# Mutating a nanobody against an anti-sigma factor antagonist

The starting design is a nanobody that sits against the helices of an anti-sigma factor antagonist from Bacillota. Every structure here is a model, and every verdict on binding is a prediction drawn from the modeled interface, not a measurement.

Target: MGKMEETGIFEIREDCLLVHMPEEVDHHTTKSIRRLADHYLLDNRVQQIVFDFADTMFMDSSGIGLLSGRNARIACFGGRTIVINANPRIRKLLQIAGLQDQVCIMDEI

Starting nanobody: QVQLVESGGGSVQAGGSLRLSCAASGRTISTFLMAWFRQAPGKERENVAVIRAVSGRTYYAESVKGRFTISRDNAKNTVYLQMNSLKPEDTAVYYCAAVDEELADRPGGIVQTYWGQGTQVTVSS

Computed backbone of the complex, before any changes:
Amino acid sequence: MGKMEETGIFEIREDCLLVHMPEEVDHHTTKSIRRLADHYLLDNRVQQIVFDFADTMFMDSSGIGLLSGRNARIACFGGRTIVINANPRIRKLLQIAGLQDQVCIMDEI
Amino acid sequence: QVQLVESGGGSVQAGGSLRLSCAASGRTISTFLMAWFRQAPGKERENVAVIRAVSGRTYYAESVKGRFTISRDNAKNTVYLQMNSLKPEDTAVYYCAAVDEELADRPGGIVQTYWGQGTQVTVSS
Repeated sequence: MGKMEETGIFEIREDCLLVHMPEEVDHHTTKSIRRLADHYLLDNRVQQIVFDFADTMFMDSSGIGLLSGRNARIACFGGRTIVINANPRIRKLLQIAGLQDQVCIMDEI
Repeated sequence: QVQLVESGGGSVQAGGSLRLSCAASGRTISTFLMAWFRQAPGKERENVAVIRAVSGRTYYAESVKGRFTISRDNAKNTVYLQMNSLKPEDTAVYYCAAVDEELADRPGGIVQTYWGQGTQVTVSS
């Protein structure tokens, strides 16, 4: 059980980093999530990063940038990005941003 | 826009050495994380080595640790993979990959991974 403070909850199992995204994903909430995610990606050989949008109702371009940047970085280590529990609006945002072809989006829990 | 071109591949006997080069054009790579991947016939592409842009920290797959060395020369806009003590199982097409880490650190930046076309390495016993 790791320390979880600001806008997200991180869980780590071996080579998988799970990020529980907040209700609103914007410039304010992504600041700490980006910093913490980069810490784990840089310090260990994470092979999967999972963004869990179960509680997320809103996401702007800051959230898109967060996903894009972390996906590009982990891909250079041979890892992959997974998105789960995205509602139709979040899935549409990912599609418009072109991320649907770069990350693994799962339909169900 | 960045273009990556790999070179230095070829055929070599087991125990031999090869040096791969990845020349970048279009932009300087000083802010880029650079990586080497390989893909053997019938297998998935796998990461071989990574070098960070600013820190210069390197990472290696276990199968190549101690035998392969990744390095960069920002003045020549080029990344290298020195491959020593080559084994038949190192036979693969080797690909260079790059990500602009400076852009990846921006809050709203959309980044992409750039890939080269690959260079063949064949190690015979």

Numbering runs sequentially along each chain, without an antibody scheme. Nanobody residues Leu33, Ala35, Phe37, Val50 and Val99 surround the target's Cys76 and Phe77, while Asn47 and Tyr59 hydrogen-bond to the target's backbone. CDR3 runs past target Ser68, Gly69 and Ala72, and its Glu101 and Asp105 form salt bridges with target Arg73.

Each round mutates the template, the best nanobody so far, and is compared with it.

## Round 1: Leu33 to Phe, Arg52 to Ile, Ala98 to Tyr, Glu101 to Leu

This variant scores far below the template, with no reliable pose. Leu33 and Ala98 lie beside target Cys76, where two aromatic rings may not fit, and leucine cannot replace Glu101's salt bridge to target Arg73.

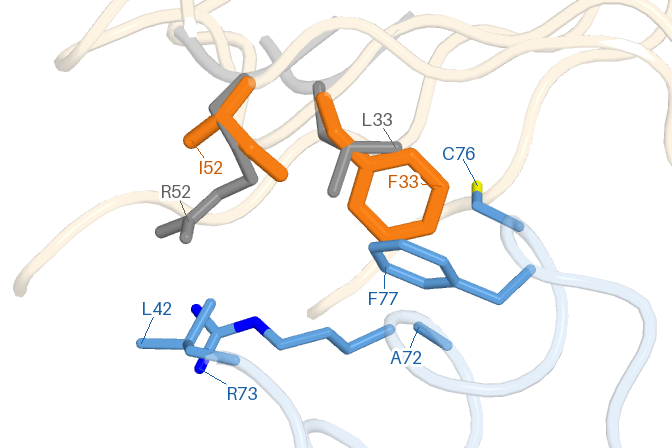
Leu33 to Phe and Arg52 to Ile, overlaid on the template pose near target Leu42, Cys76 and Phe77, with old side chains gray, new ones orange and target residues blue. Here and below, any dashes link polar atoms that lie close in one sampled model; a bond that most other predictions lack is treated as absent in the text.

## Round 2: Thr113 to Ile

The calculation favors this mutation, and it enters the template. Threonine only grazes target Ala72, Ala75 and Cys76, whereas isoleucine rests against Ala72. Trading a hydroxyl for more hydrocarbon probably suits this nonpolar patch.

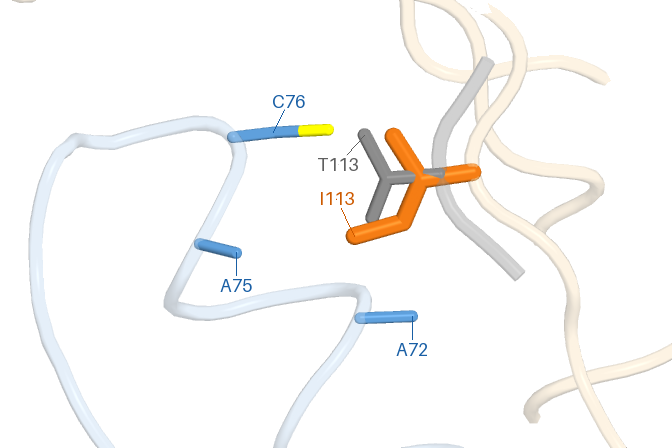
Thr113 to Ile beside target Ala72, Ala75 and Cys76.

## Round 3: Arg57 to His, Tyr59 to Gln, Asp105 to Lys, Gly108 to Glu

The set underperforms badly in silico, leaving its placement uncertain. It removes Arg57's salt bridge to target Asp43 and Tyr59's ring from target Phe77. Lys105 may also be repelled by target Arg73, which the aspartate attracted.

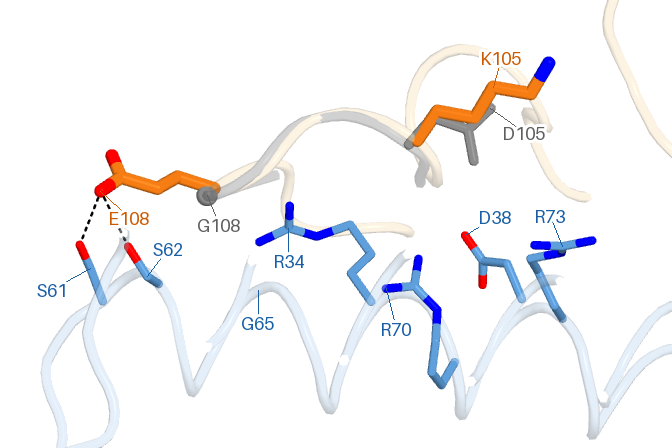
Gly108 to Glu and Asp105 to Lys with target Ser61, Gly65 and Arg73.

## Round 4: Ala35 to Tyr, Arg52 to Trp, Ala104 to Ser, Ile110 to Ser

These mutations are strongly disfavored by the calculation, and no convincing complex emerges. Ala35 already touches target Cys76 and Arg52 lies against target Leu42, so bulky rings at both sites could crowd the interface.

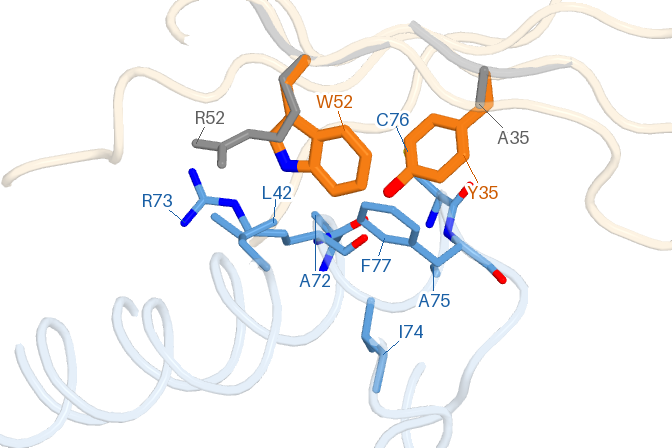
Arg52 to Trp and Ala35 to Tyr, overlaid on the template pose near target Leu42 and Cys76.

## Round 5: Ala35 to Ile, Asp105 to Gln, Arg106 to Gln, Pro107 to Ser

The result scores far below the template and lacks a dependable pose. Possible costs include a branched side chain against target Cys76, the loss of Asp105's charge beside target Arg73, and removal of the proline touching target His27.

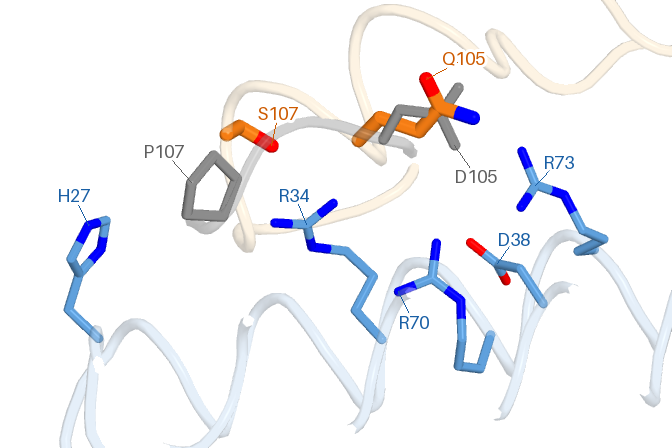
Asp105 to Gln and Pro107 to Ser, overlaid on the template pose near target His27 and Arg73.

## Round 6: Thr31 to Ser, Arg52 to Val, Ala104 to Asp, Val111 to Pro

This combination underperforms in silico. Asp104 gains salt bridges to target Arg70 and Arg73, while Asp105 switches to target Arg34. However, Pro111 loses valine's backbone hydrogen bond to target Ser68 and its contact with Ala72. Proline has no backbone NH to donate, making it a plausible culprit.

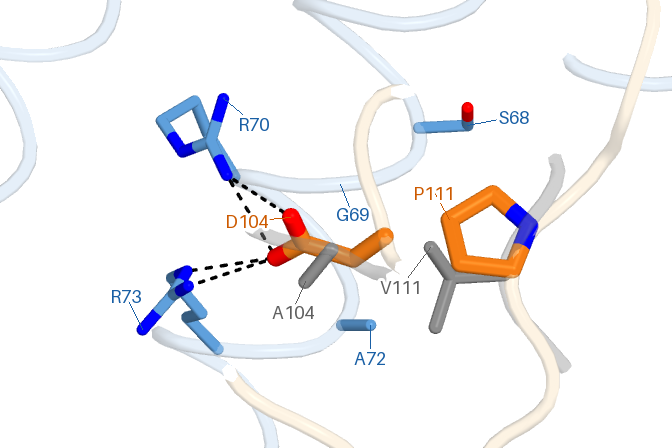
Ala104 to Asp and Val111 to Pro with target Ser68, Arg70, Ala72 and Arg73.

## Round 7: Leu33 to Met, Arg57 to Lys, Ala104 to Asp, Ile110 to Leu

The variant outperforms the template in silico, and all four mutations carry forward. Met33 adds target Arg73 to leucine's contacts with Cys76 and Phe77. Asp104 again bridges target Arg70 and Arg73, and Leu110 settles against target Gly98 and Leu99, where isoleucine only brushed Ile64 and Ser68. Together these gains seem to outweigh the salt bridge to target Asp43 lost at position 57.

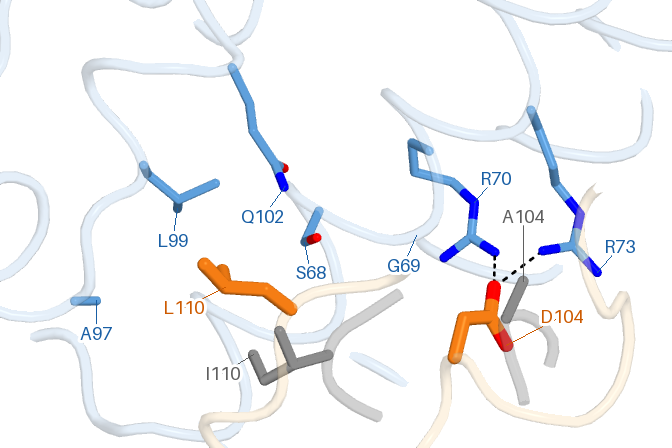
Ala104 to Asp and Ile110 to Leu with target Arg70, Arg73 and Leu99.

## Round 8: Leu110 to Ala

This single mutation scores far below the template. Alanine falls short of target Gly98 and Leu99 and merely skims Ser68, while neighboring Val111 loses its packing against Ser68 too. The nanobody appears to depend on hydrophobic reach here.

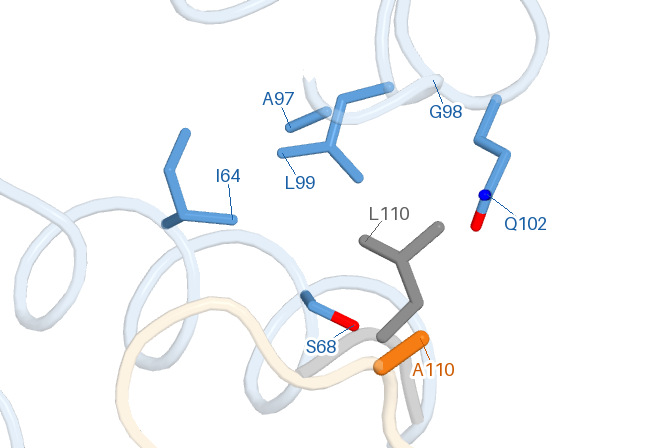
Leu110 to Ala near target Ser68, Gly98 and Leu99.

## Round 9: Met34 to Phe, Arg52 to Val, Leu103 to Asp, Arg106 to Asn

The calculation favors this set, which becomes the template. The contacts do not explain why: Val52 touches target Leu42 less than arginine did, and the other three new residues make no lasting target contact. Shedding positive charge near an arginine-rich surface may help.

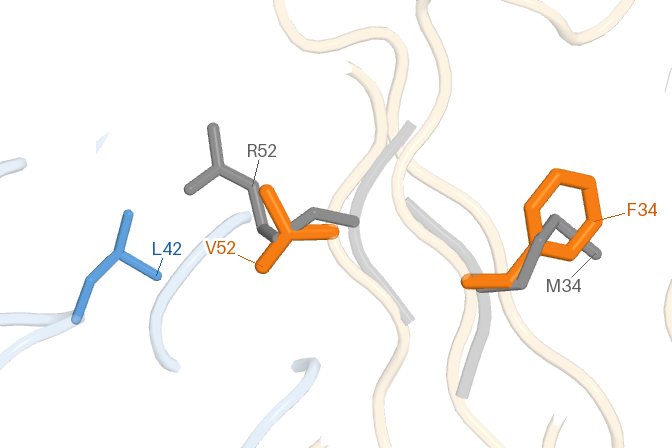
Arg52 to Val and Met34 to Phe, with target Leu42.

## Round 10: Phe34 to Met, Val52 to Arg, Leu110 to Ile, Val111 to Ile

These mutations score below the template. The contacts give no clear reason, since Arg52 gains a hydrogen bond to target Leu42's backbone and a salt bridge to Asp43, and both isoleucines keep their predecessors' partners. Extra polar contacts do not guarantee better predicted binding.

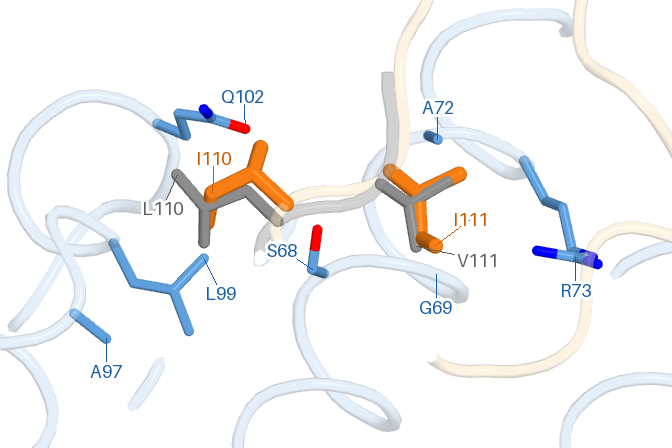
Val111 to Ile and Leu110 to Ile with target Ser68, Ala72 and Leu99.

## Round 11: Asp104 to Glu, Pro107 to Lys, Leu110 to Ile, Ile113 to Pro

The variant scores about level with the template, which stays. Glu104 gives up both salt bridges for a backbone hydrogen bond to target Arg34, while Ile110 and Pro113 still cover target Leu99 and Ala72. New hydrogen bonds from Asn47 and Lys57 to the target may compensate.

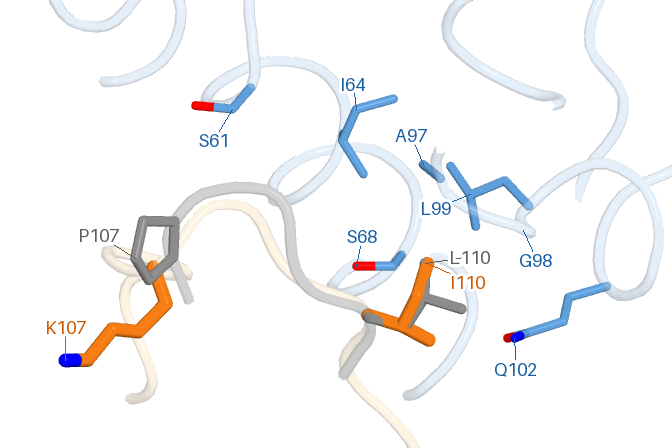
Leu110 to Ile and Pro107 to Lys near target Ser61, Ser68 and Leu99.

## Round 12: Lys57 to Ser, Tyr59 to Arg, Asp104 to Thr, Gly109 to Ile

This set is disfavored by the calculation. Thr104 replaces the salt bridges to target Arg70 and Arg73 with hydrogen bonds. Arg59 keeps touching target Phe77 but leaves Leu42, hydrogen-bonding to Val46's backbone instead. Either the lost charge pairing or the lost ring could be responsible.

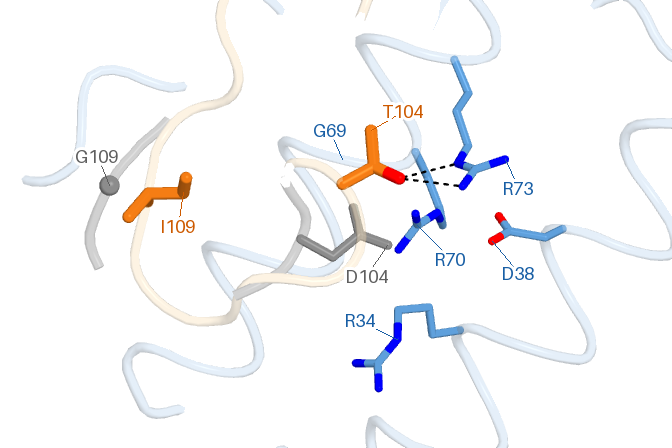
Asp104 to Thr and Gly109 to Ile with target Gly69, Arg70 and Arg73.

## Round 13: Val99 to Phe, Asp105 to Asn, Gly108 to Phe, Val111 to Leu

The design underperforms severely in silico, and its pose is unreliable. Both valines sit directly against the target helix around Ala72. Small target residues let the nanobody come close there, so larger side chains may push the two apart.

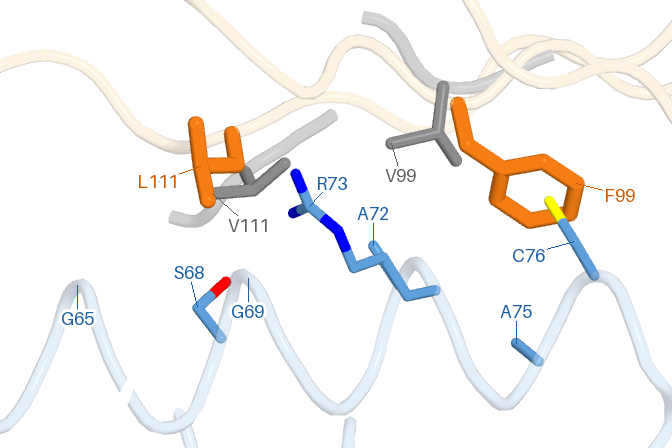
Val111 to Leu and Val99 to Phe, overlaid on the template pose near target Gly69, Ala72 and Cys76.

## Round 14: Gly108 to Ile

The calculation sees essentially no difference, so the template keeps glycine. That residue lightly touches target Ser61 and Ile64, and isoleucine finds no steady partner. Its bulk seems to be tolerated without being used.

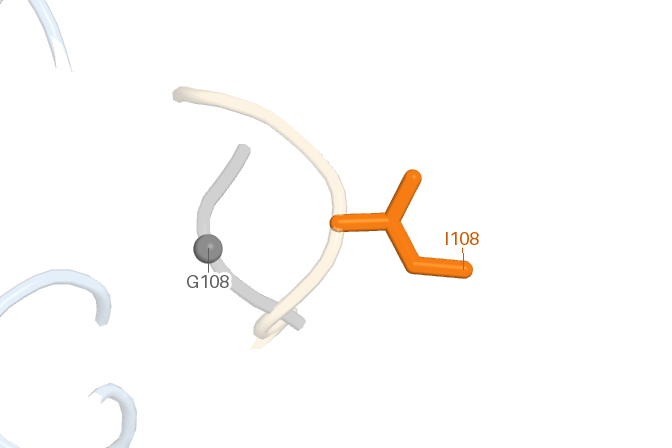
Gly108 to Ile, with the template overlaid on the new pose and no target residue close enough to draw.

## Round 15: Ala35 to Ser, Val50 to Tyr, Leu110 to Gly, Ile113 to Trp

This variant scores far below the template, with no trustworthy pose. Glycine removes the side chain that meets target Leu99, echoing round 8. The other mutations put a hydroxyl by target Cys76 and large rings by Phe77 and Ala72, which may add to the cost.

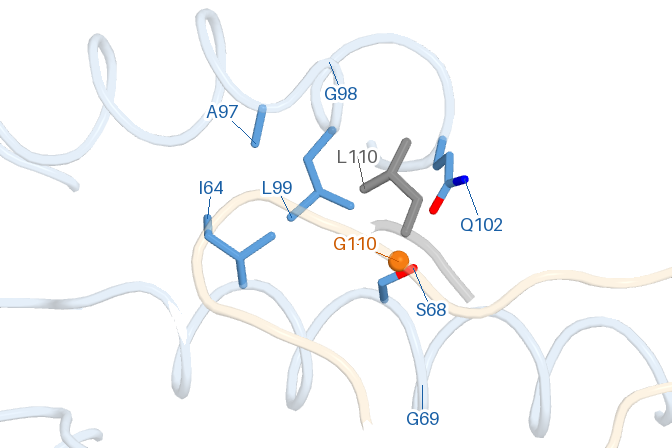
Leu110 to Gly, overlaid on the template pose near target Gly98 and Leu99.

## Round 16: Ala35 to Met, Tyr59 to Phe, Asp104 to Tyr, Gly108 to Gln

The calculation heavily disfavors the combination and cannot place it with confidence. Met35 may crowd target Cys76, Phe59 lacks the hydroxyl that likely bonds to target Leu42's backbone, and Tyr104 brings no negative charge to target Arg70 and Arg73.

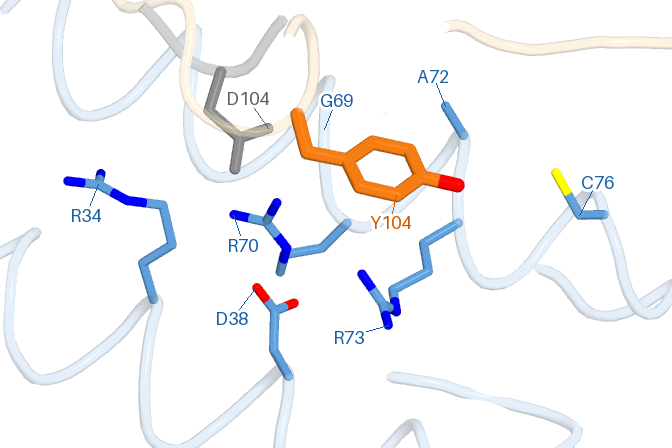
Asp104 to Tyr near target Asp38, Arg70 and Arg73.

## Round 17: Met33 to Leu, Lys57 to Ser, Leu110 to Ile, Ile113 to Thr

These mutations underperform in silico. Ile110 still meets target Leu99, but Leu33 loses target Arg73 and Thr113 only grazes target Ala72. That last mutation reverses round 2, so it probably explains part of the drop.

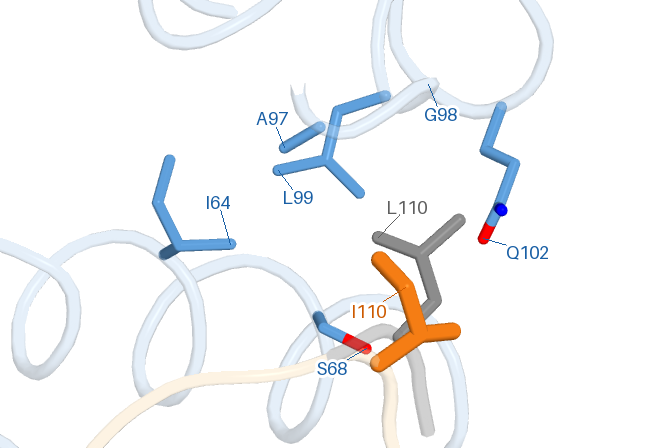
Leu110 to Ile with target Ser68, Gly98 and Leu99.

## What the predictions favor

The best design is the round 9 template, which keeps the mutations from rounds 2, 7 and 9. It scores far above the start, with a confidently modeled interface.

Final nanobody: QVQLVESGGGSVQAGGSLRLSCAASGRTISTFMFAWFRQAPGKERENVAVIVAVSGKTYYAESVKGRFTISRDNAKNTVYLQMNSLKPEDTAVYYCAAVDEEDDDNPGGLVQIYWGQGTQVTVSS

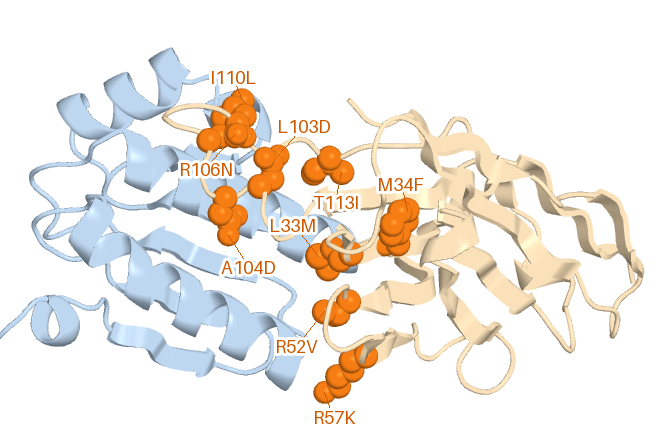
The final complex, with the target pale blue, the nanobody pale orange and side chains that differ from the start as orange spheres.

The predictions favor a close-fitting, mostly nonpolar cradle for target Cys76 and Phe77, built from nanobody Met33, Ala35, Phe37, Val50 and Val99. Asn47 and Tyr59 secure it with hydrogen bonds to the target's backbone, and Val111 bonds through its own backbone to target Ser68.

The clearest preferences, each tested alone, are a long hydrophobic side chain at nanobody position 110 against target Leu99, and isoleucine over threonine at 113 against target Ala72. Asp104 suits target Arg70 and Arg73, although round 11 suggests its salt bridges can be traded away.

Above all, the predictions warn against shrinking Leu110. More tentatively, because these mutations came in groups, they discourage replacing Ala35 or Tyr59, putting proline at 111, and adding aromatic bulk where the nanobody already fits snugly against the target's helix.